# Nanobody replacements at the interface with a primase C-terminal 2 domain protein

The target was the Primase C-terminal 2 domain-containing protein from Rhodobacterales.

Target sequence: MTLGEVLTAARNSGNGIQDWLAPAEPEIWAALGEAAEAEGLDHATYARLAVADFSNRAPEEDWATMMSRIRDAQDPGQACLLSMITWRMANGDGKCGHSH

Starting nanobody, numbered sequentially along the chain: QVQLVESGGGLVQAGDSLRLSCAASGRTDNIILMAWFRQAPGKEREFVAAILWSGGYSYYADSVRGRFTISKDNAKNTVNLRMNSLKSEDTAIYYCAALNEDDIELEDGILLEFYWGQGTQVTVSS

In silico complex, binder last:
């Protein structure tokens, strides 16, 4: 297998957030859709914003909680992404900021 | 893919200090954060500390807050863990980890991937 074939297979093994989140956590998927629509975003764009906002604003305890979950997760990256999304839905009607 | 190599582990006495280093190589452009985890024998791997790669904010587990300091050097793609006032409960294999965003072309998807080092042993004797 060439390097190009290895990289292509790795990319092709990844999925959009709909493929893994909607069947695994349908209630969260529905809530994400509603939150994204309220901001004029699709699901993937909301997820990217959640990653950026968590990275910039989440307090230490939320980082520690998220990091502790990865030790037993089947897909620790998905576990982190889900944590960041749910964090933003709970903490972050982000356009108002944290002091509104 | 990202490759992580830890160094700096060893055997020390309670109260001593150690400095761990971790060098990242490969596709380092998309690192979101780097972190240290540890695993004591017979226990689950646990979070120790993390540092955001772009912003530099640091986060610590309660058990190490005030004793450990995480720092980074973006130019060298390295993260360090300075461990002061070591206790016997700090004995563990310490793993460097990096959280990277891997782009997915289909529907502008997002995939987060953790990359792990091989670990370095820290042993604190009383």
């Amino acid at each position: 297998m060439t390097l190009g074939e290895v990289l292509t297979a790795a990319r092709n093994s990844g999925n959009g957030i709909q493929d893994w989140l909607a069947p695994a956590e349908p209630e969260i998927w529905a809530a994400l859709g509603e939150a994204a629509e309220a901001e004029g975003l699709d699901h993937a764009t909301y997820a990217r914003l959640a990653v950026a906002d968590f990275s910039n604003r989440a307090p230490e305890e939320d980082w520690a909680t998220m990091m502790s979950r990865i030790r037993d997760a089947q897909d620790p990256g998905q576990a982190c992404l889900l944590s960041m999304i749910t964090w933003r839905m709970a903490n972050g009607d982000g356009k108002c900021g944290h002091s509104h | 893919q990202v490759q992580l190599v830890e160094s700096g582990g060893g055997l020390v006495q309670a109260g001593d200090s150690l400095r761990l280093s971790c060098a990242a190589s490969g596709r380092t452009d998309n690192i979101i954060l780097m972190a240290w985890f540890r695993q004591a024998p017979g226990k689950e791997r646990e979070f120790v500390a993390a540092i955001l790669w772009s912003g530099g904010y640091s986060y610590y587990a309660d058990s190490v807050r005030g004793r450990f300091t995480i720092s980074k050097d973006n130019a060298k793609n390295t993260v360090n863990l300075r461990m002061n006032s070591l206790k016997s409960e700090d004995t563990a294999i310490y793993y460097c980890a990096a959280l990277n965003e891997d782009d997915i072309e289909l529907e502008d998807g997002i995939l987060l991937e953790f990359y792990w080092g091989q670990g370095t042993q820290v042993t604190v004797s009383s």

All structures and binding outcomes were computed from predicted complexes, and none was measured.

## CDR3 and CDR2 near target R48 and E60

When D103→Y + D108→F was modeled in CDR3, the stability of the complex was about unchanged, and the starting design remained the parent. Unlike D103, which had no consistent contact, Y103 lay against target R48 and hydrogen-bonded to it. D108 had grazed target A44 and R48, whereas F108 grazed only A44. The binder shifted position, and its new contacts brought no net benefit.

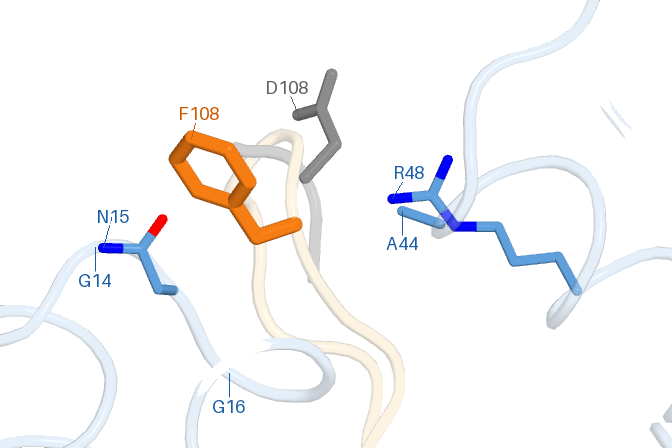
D108→F is shown with the old side chain in gray, the new one in orange, and target G16, A44 and R48 in blue. Each close-up shows one of several predicted models, with close polar atoms joined by dashes; only those that persist from model to model count as bonds in the text.

The Y57→R + I110→P variant was predicted to bind more strongly and became the parent. In CDR2, R57 rested against target E60, where Y57 had lacked a regular partner. I110 had lain against target R48, and P110 also reached A47, V51 and L81. The binder moved, bringing its D108 against target G16 and into a backbone-to-backbone hydrogen bond with I17. Charge complementarity at 57 and broader nonpolar contact at 110 may both have helped.

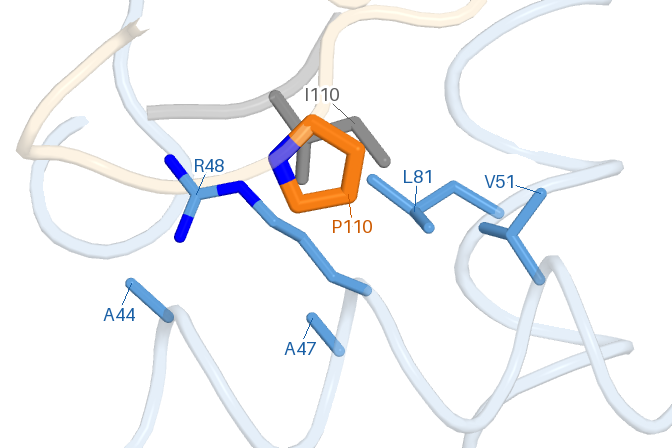
I110→P is shown with target A47, R48, V51 and L81.

E107→D + P110→I counted as a large loss for predicted binding. E107 had only brushed target A44 and R48, while P110 had occupied the patch around V51. The variant could not be placed reliably on the target. Removing proline was a plausible cause, but the starting design had docked with I110, so the shorter side chain at 107 may also have mattered.

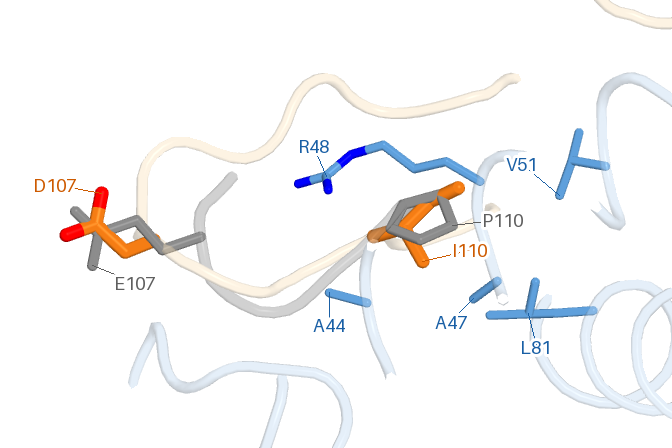
E107→D + P110→I is shown near target A44, R48 and V51.

## The ends of CDR3 and target C80

When L99→F + D108→H was modeled, the complex was destabilized. H108 preserved the contacts with target G16 and I17. F99 kept leucine's contact with target C80 and added M84, while binder L112 lost M84. The larger ring may have competed with L112, although its effect was not isolated.

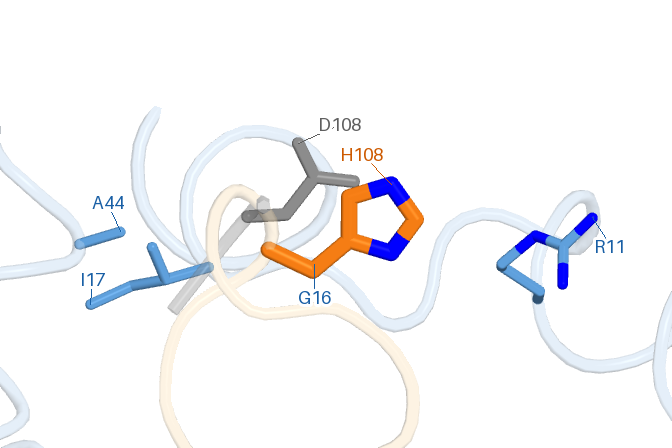
D108→H is shown with target R11, G16, I17 and A44.

The Y115→S variant was expected to bind less strongly than the parent. Neither residue touched the target consistently, so the contacts did not explain the loss.

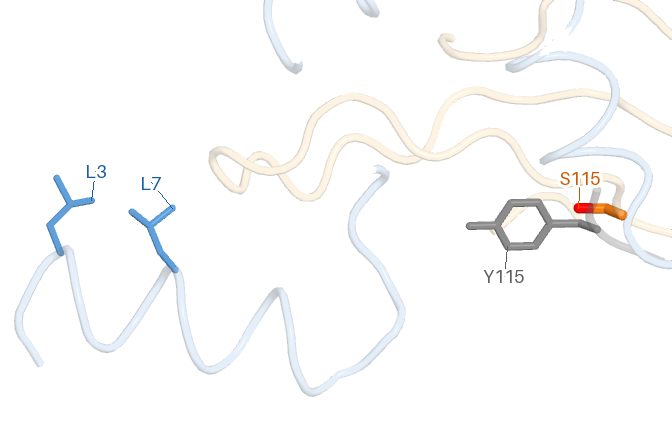
Y115→S is shown with target L3 and L7.

F114→E + Y115→N was a severe setback for predicted binding. F114 had rested against target I70, P76 and C80, whereas Y115 had no lasting contact. No dependable binding arrangement emerged. A carboxylate would suit that nonpolar patch poorly, though losing Y115 had already proved costly by itself.

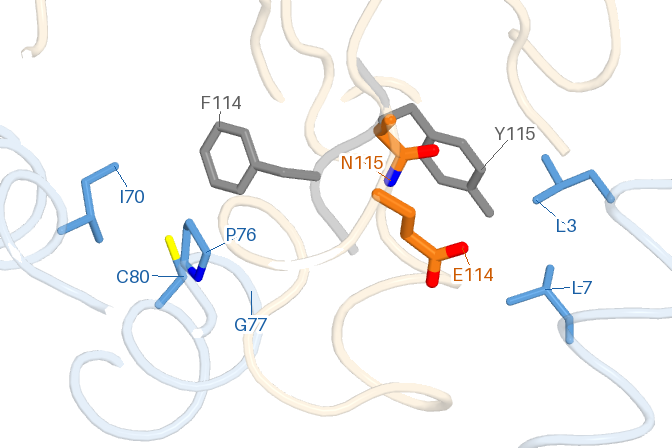
F114→E + Y115→N is overlaid on the parent's pose near target I70, P76 and C80.

Modeling L99→G + F114→P greatly destabilized the complex. The binder's position became uncertain once L99, which had touched target C80, and the F114 ring beside it were gone. Lost nonpolar surface and an altered loop backbone were both possible causes.

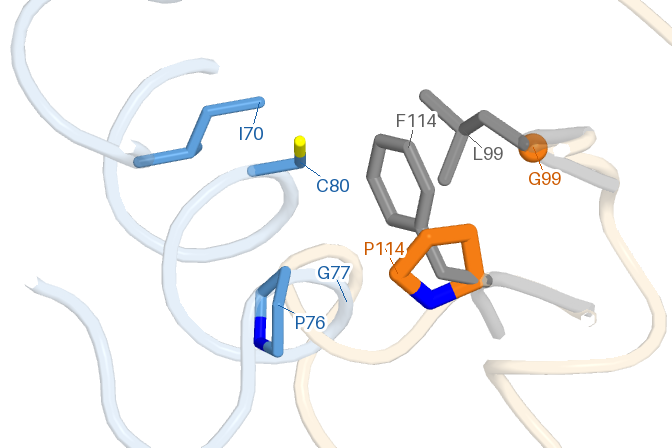
L99→G + F114→P is overlaid on the parent's pose with target I70, P76, G77 and C80.

## The loops facing target W63 and R48

The I32→T + G109→Y variant was predicted to bind far less strongly. In the parent, I32 of CDR1 had contacted target W63, and G109 had skimmed A44 and R48. The variant had no well-defined placement. Threonine may have weakened the nonpolar contact, or tyrosine may have been too bulky for the glycine site.

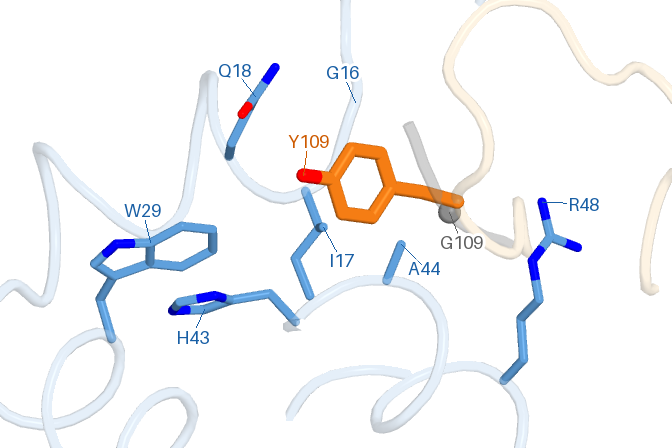
G109→Y is shown with target G16, I17, A44 and R48.

A50→K + L52→I, both in CDR2, rated as a major loss for computed binding. A50 had lightly touched target M67, and L52 had leaned on W63. No trustworthy complex was obtained. A long, charged lysine probably fitted this nonpolar surface badly, but the different branching of isoleucine could also have contributed.

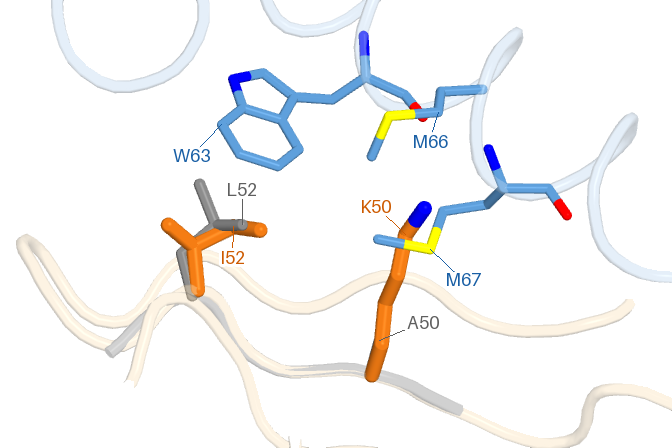
A50→K + L52→I is overlaid on the parent's pose beside target W63, M66 and M67.

When E105→P was modeled, the complex was stabilized, and the replacement was carried forward. E105 had made no persistent contact, but the P105 backbone accepted a hydrogen bond from target R48. That arginine also gained a salt bridge with binder E101, a hydrogen bond with the I104 backbone and contact with L106. Proline restricts backbone motion and may have favored a CDR3 shape that gathered these groups around R48.

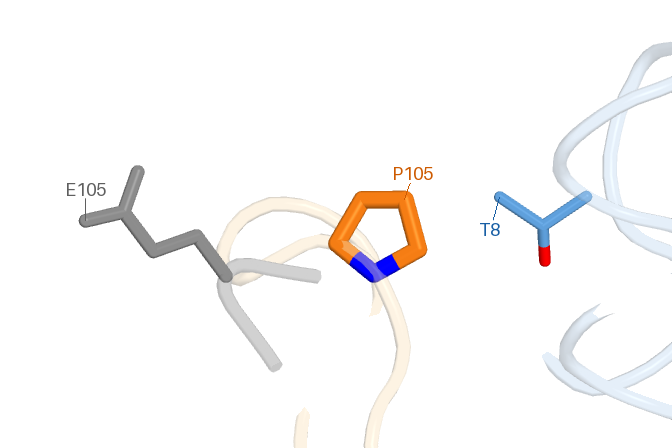
E105→P is shown with target T8.

The L52→F + G109→S variant was expected to bind much more weakly than this new parent. F52 retained target W63 and added S55. S109 exchanged glycine's backbone hydrogen bond to target R48 for a bond to the I17 backbone and contact with I17 and A44. Binder E44 gained a salt bridge to target R71, and binder D108 bonded through its backbone to R48 but left G16. Binder I104 and L106 both lost their hold on R48, suggesting a rearrangement that cost more than it returned.

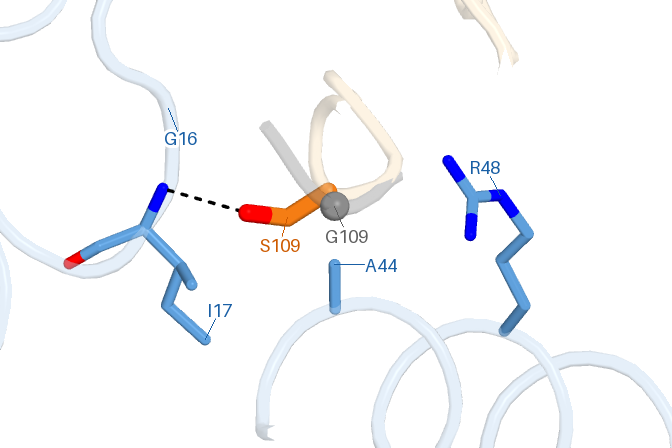
G109→S is shown with target G16, I17, A44 and R48.

## Target C80 and the surface from E60 to M67

L99→W + D108→M amounted to a heavy loss for predicted binding. L99 had contacted target C80, and D108 had engaged G16 and the I17 backbone. The variant could not be docked with any certainty. Crowding by tryptophan was plausible, but could not be separated from the effect of methionine.

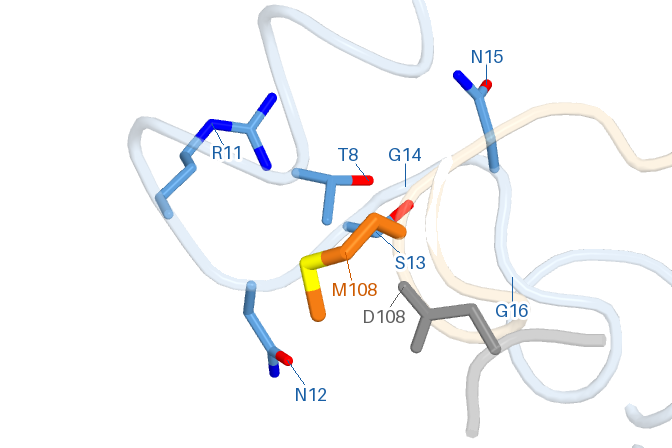
D108→M is overlaid on the parent's pose near target R11, N15 and G16.

With Y59→L + I104→G, the modeled complex was stabilized, and this variant became the parent. L59 stayed against target E60 and W63 without tyrosine's hydrogen bond to W63. G104 gave up the backbone bond that I104 had made to target R48. Those bonds were evidently dispensable, but the contacts did not account for the gain.

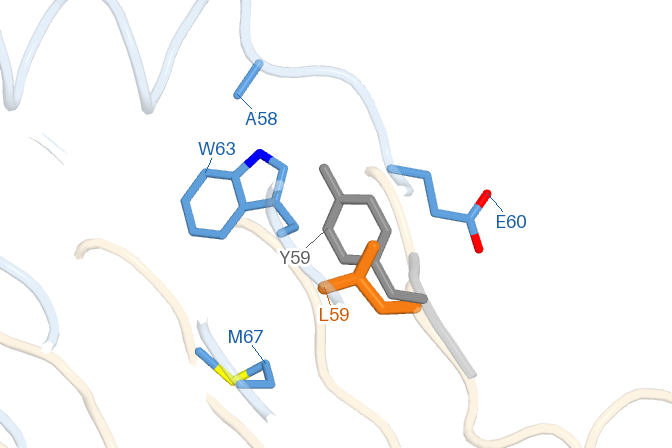
Y59→L is shown with target A58, E60, W63 and M67.

The L99→Y variant was predicted to bind far less strongly. Leucine had sat against target C80, whereas tyrosine left the binding mode unresolved. This single replacement supported what the paired phenylalanine, glycine and tryptophan trials had suggested: the site seemed to prefer a medium-sized aliphatic side chain.

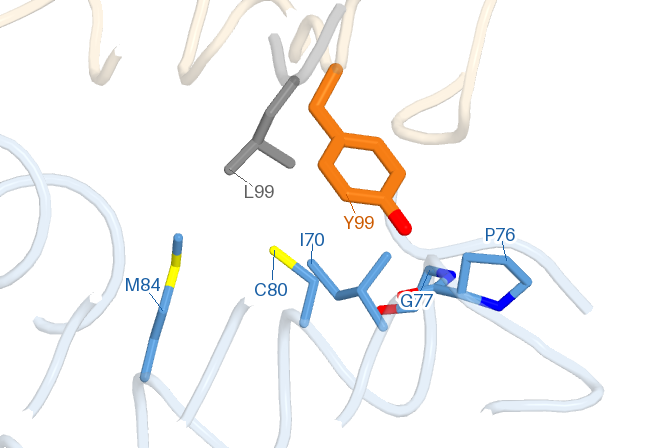
L99→Y is shown with target I70, C80 and M84.

L33→F + S58→G was a gain for predicted binding, and both replacements were retained. In CDR1, F33 kept leucine's contacts with target W63 and M67 and added M66. G58 lost serine's slight contact with target E60. Elsewhere, binder W116 reached target I70, and binder F114 left C80. An aromatic ring suits tryptophan and methionine neighbors, which may explain the gain, although glycine could also have eased the CDR2 backbone.

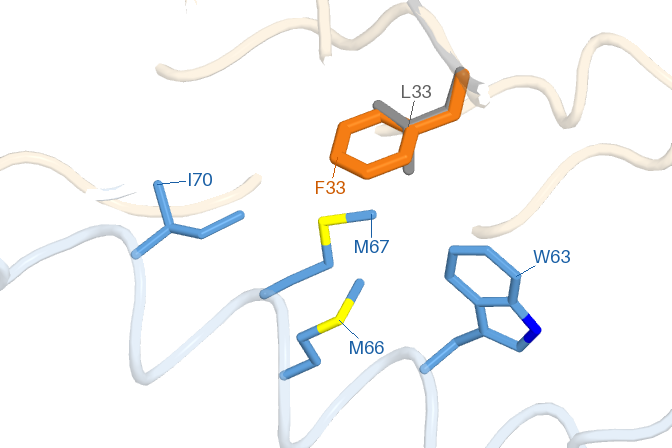
L33→F is shown with target W63, M66, M67 and I70.

## CDR3 and CDR2 along target R48 to N56

When L106→I + L111→W was modeled, the complex was destabilized. L106 had grazed target A44 and R48, and I106 formed a backbone hydrogen bond to R48. L111 had scarcely reached target N15, whereas W111 spread across A10, R11, G16 and W20. The added contacts left the loss unexplained.

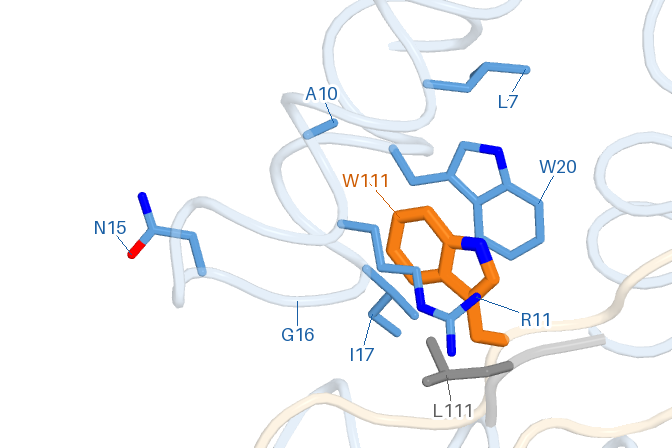
L111→W is shown with target A10, R11, G16 and W20.

The L52→W + L112→F variant was expected to bind much less strongly. W52 kept target W63 and added F54 and S55. Binder A50 and L59 reached target W63 and A64, respectively, and binder R57 hydrogen-bonded to the S55 backbone. However, F112 kept only target V51 and L81, losing leucine's contacts with G77 and C80, and binder P105 lost its bond to R48. The larger rings may have kept CDR3 from seating closely.

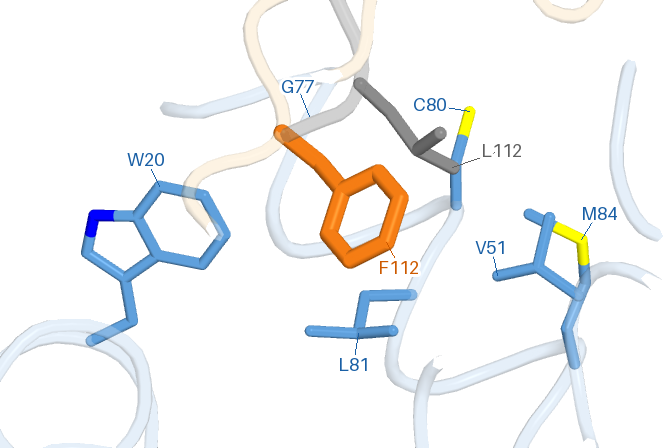
L112→F is shown with target V51, G77, C80 and L81.

S54→N was about neutral for predicted binding and was not retained. S54 had brushed target N56, and N54 found no regular partner. Binder L111 gained contact with target N15, while binder D108 hydrogen-bonded to target Q18 but approached the similarly charged D19. These changes may have offset one another.

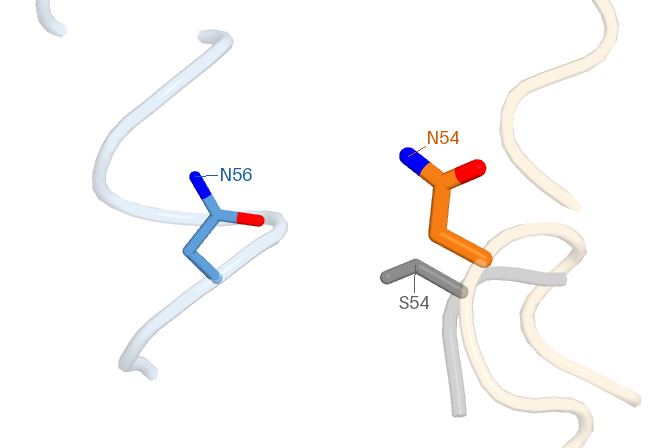
S54→N is shown with target N56.

When P110→M was modeled, the complex was strongly destabilized. Methionine kept proline's contacts with target R48 and V51 but lost A47 and L81. Binder E44, P105 and D108 also lost their respective interactions with target R71, R48 and G16. Proline's compact, constrained ring probably both fitted the patch and positioned the surrounding loop.

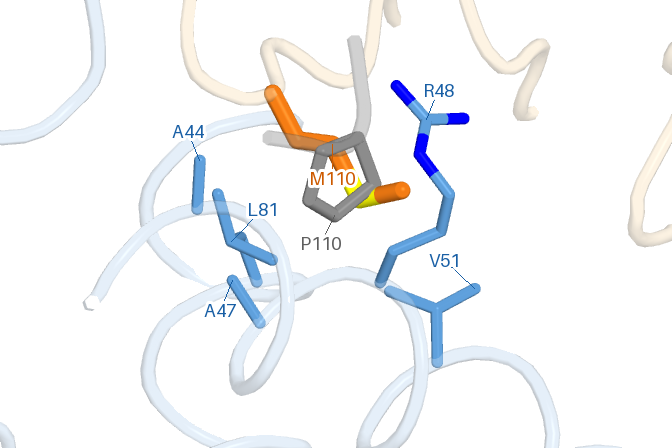
P110→M is shown with target A47, R48, V51 and L81.

## The whole interface

The best design carried L33→F + Y57→R + S58→G + Y59→L + I104→G + E105→P + I110→P. It was predicted to bind far better than the starting nanobody, and its interface was modeled with confidence.

Final sequence: QVQLVESGGGLVQAGDSLRLSCAASGRTDNIIFMAWFRQAPGKEREFVAAILWSGGRGLYADSVRGRFTISKDNAKNTVNLRMNSLKSEDTAIYYCAALNEDDGPLEDGPLLEFYWGQGTQVTVSS

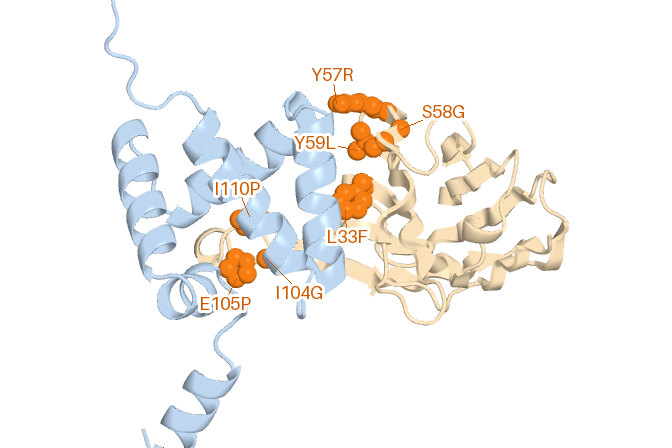
The final complex is shown with the target in pale blue, the binder in pale orange and side chains that differ from the start as orange spheres.

The predictions favored a binder that covered the target's nonpolar helical surface with closely sized side chains. Binder F33, F47, L52 and L59 supplied aromatic and aliphatic contact around target W63 and M67, and the rings of binder F37, F114 and W116 met target I70. Leucines at binder positions 99 and 112 suited the area around target C80, and proline at 110 fitted against A47, R48, V51 and L81.

Among polar contacts, the favored design held target R48 with an acidic side chain at binder 101 and the backbones of P105 and G109. The backbone of binder D108 paired with target I17, and binder R57 bonded to the backbone of target A58. Salt bridges joined binder E44 to target R71, despite the nearby target D72, and binder R65 to target E60.

The predictions most directly disfavored tyrosine at binder position 99, methionine at 110 and serine at 115. Paired trials also argued, less conclusively, against other aromatics at 99, larger residues at 52, 109, 111 and 112, and charges at 50 and 114. Additional contacts alone did not ensure better predicted binding, particularly when the fit of CDR3 around target R48 was disturbed.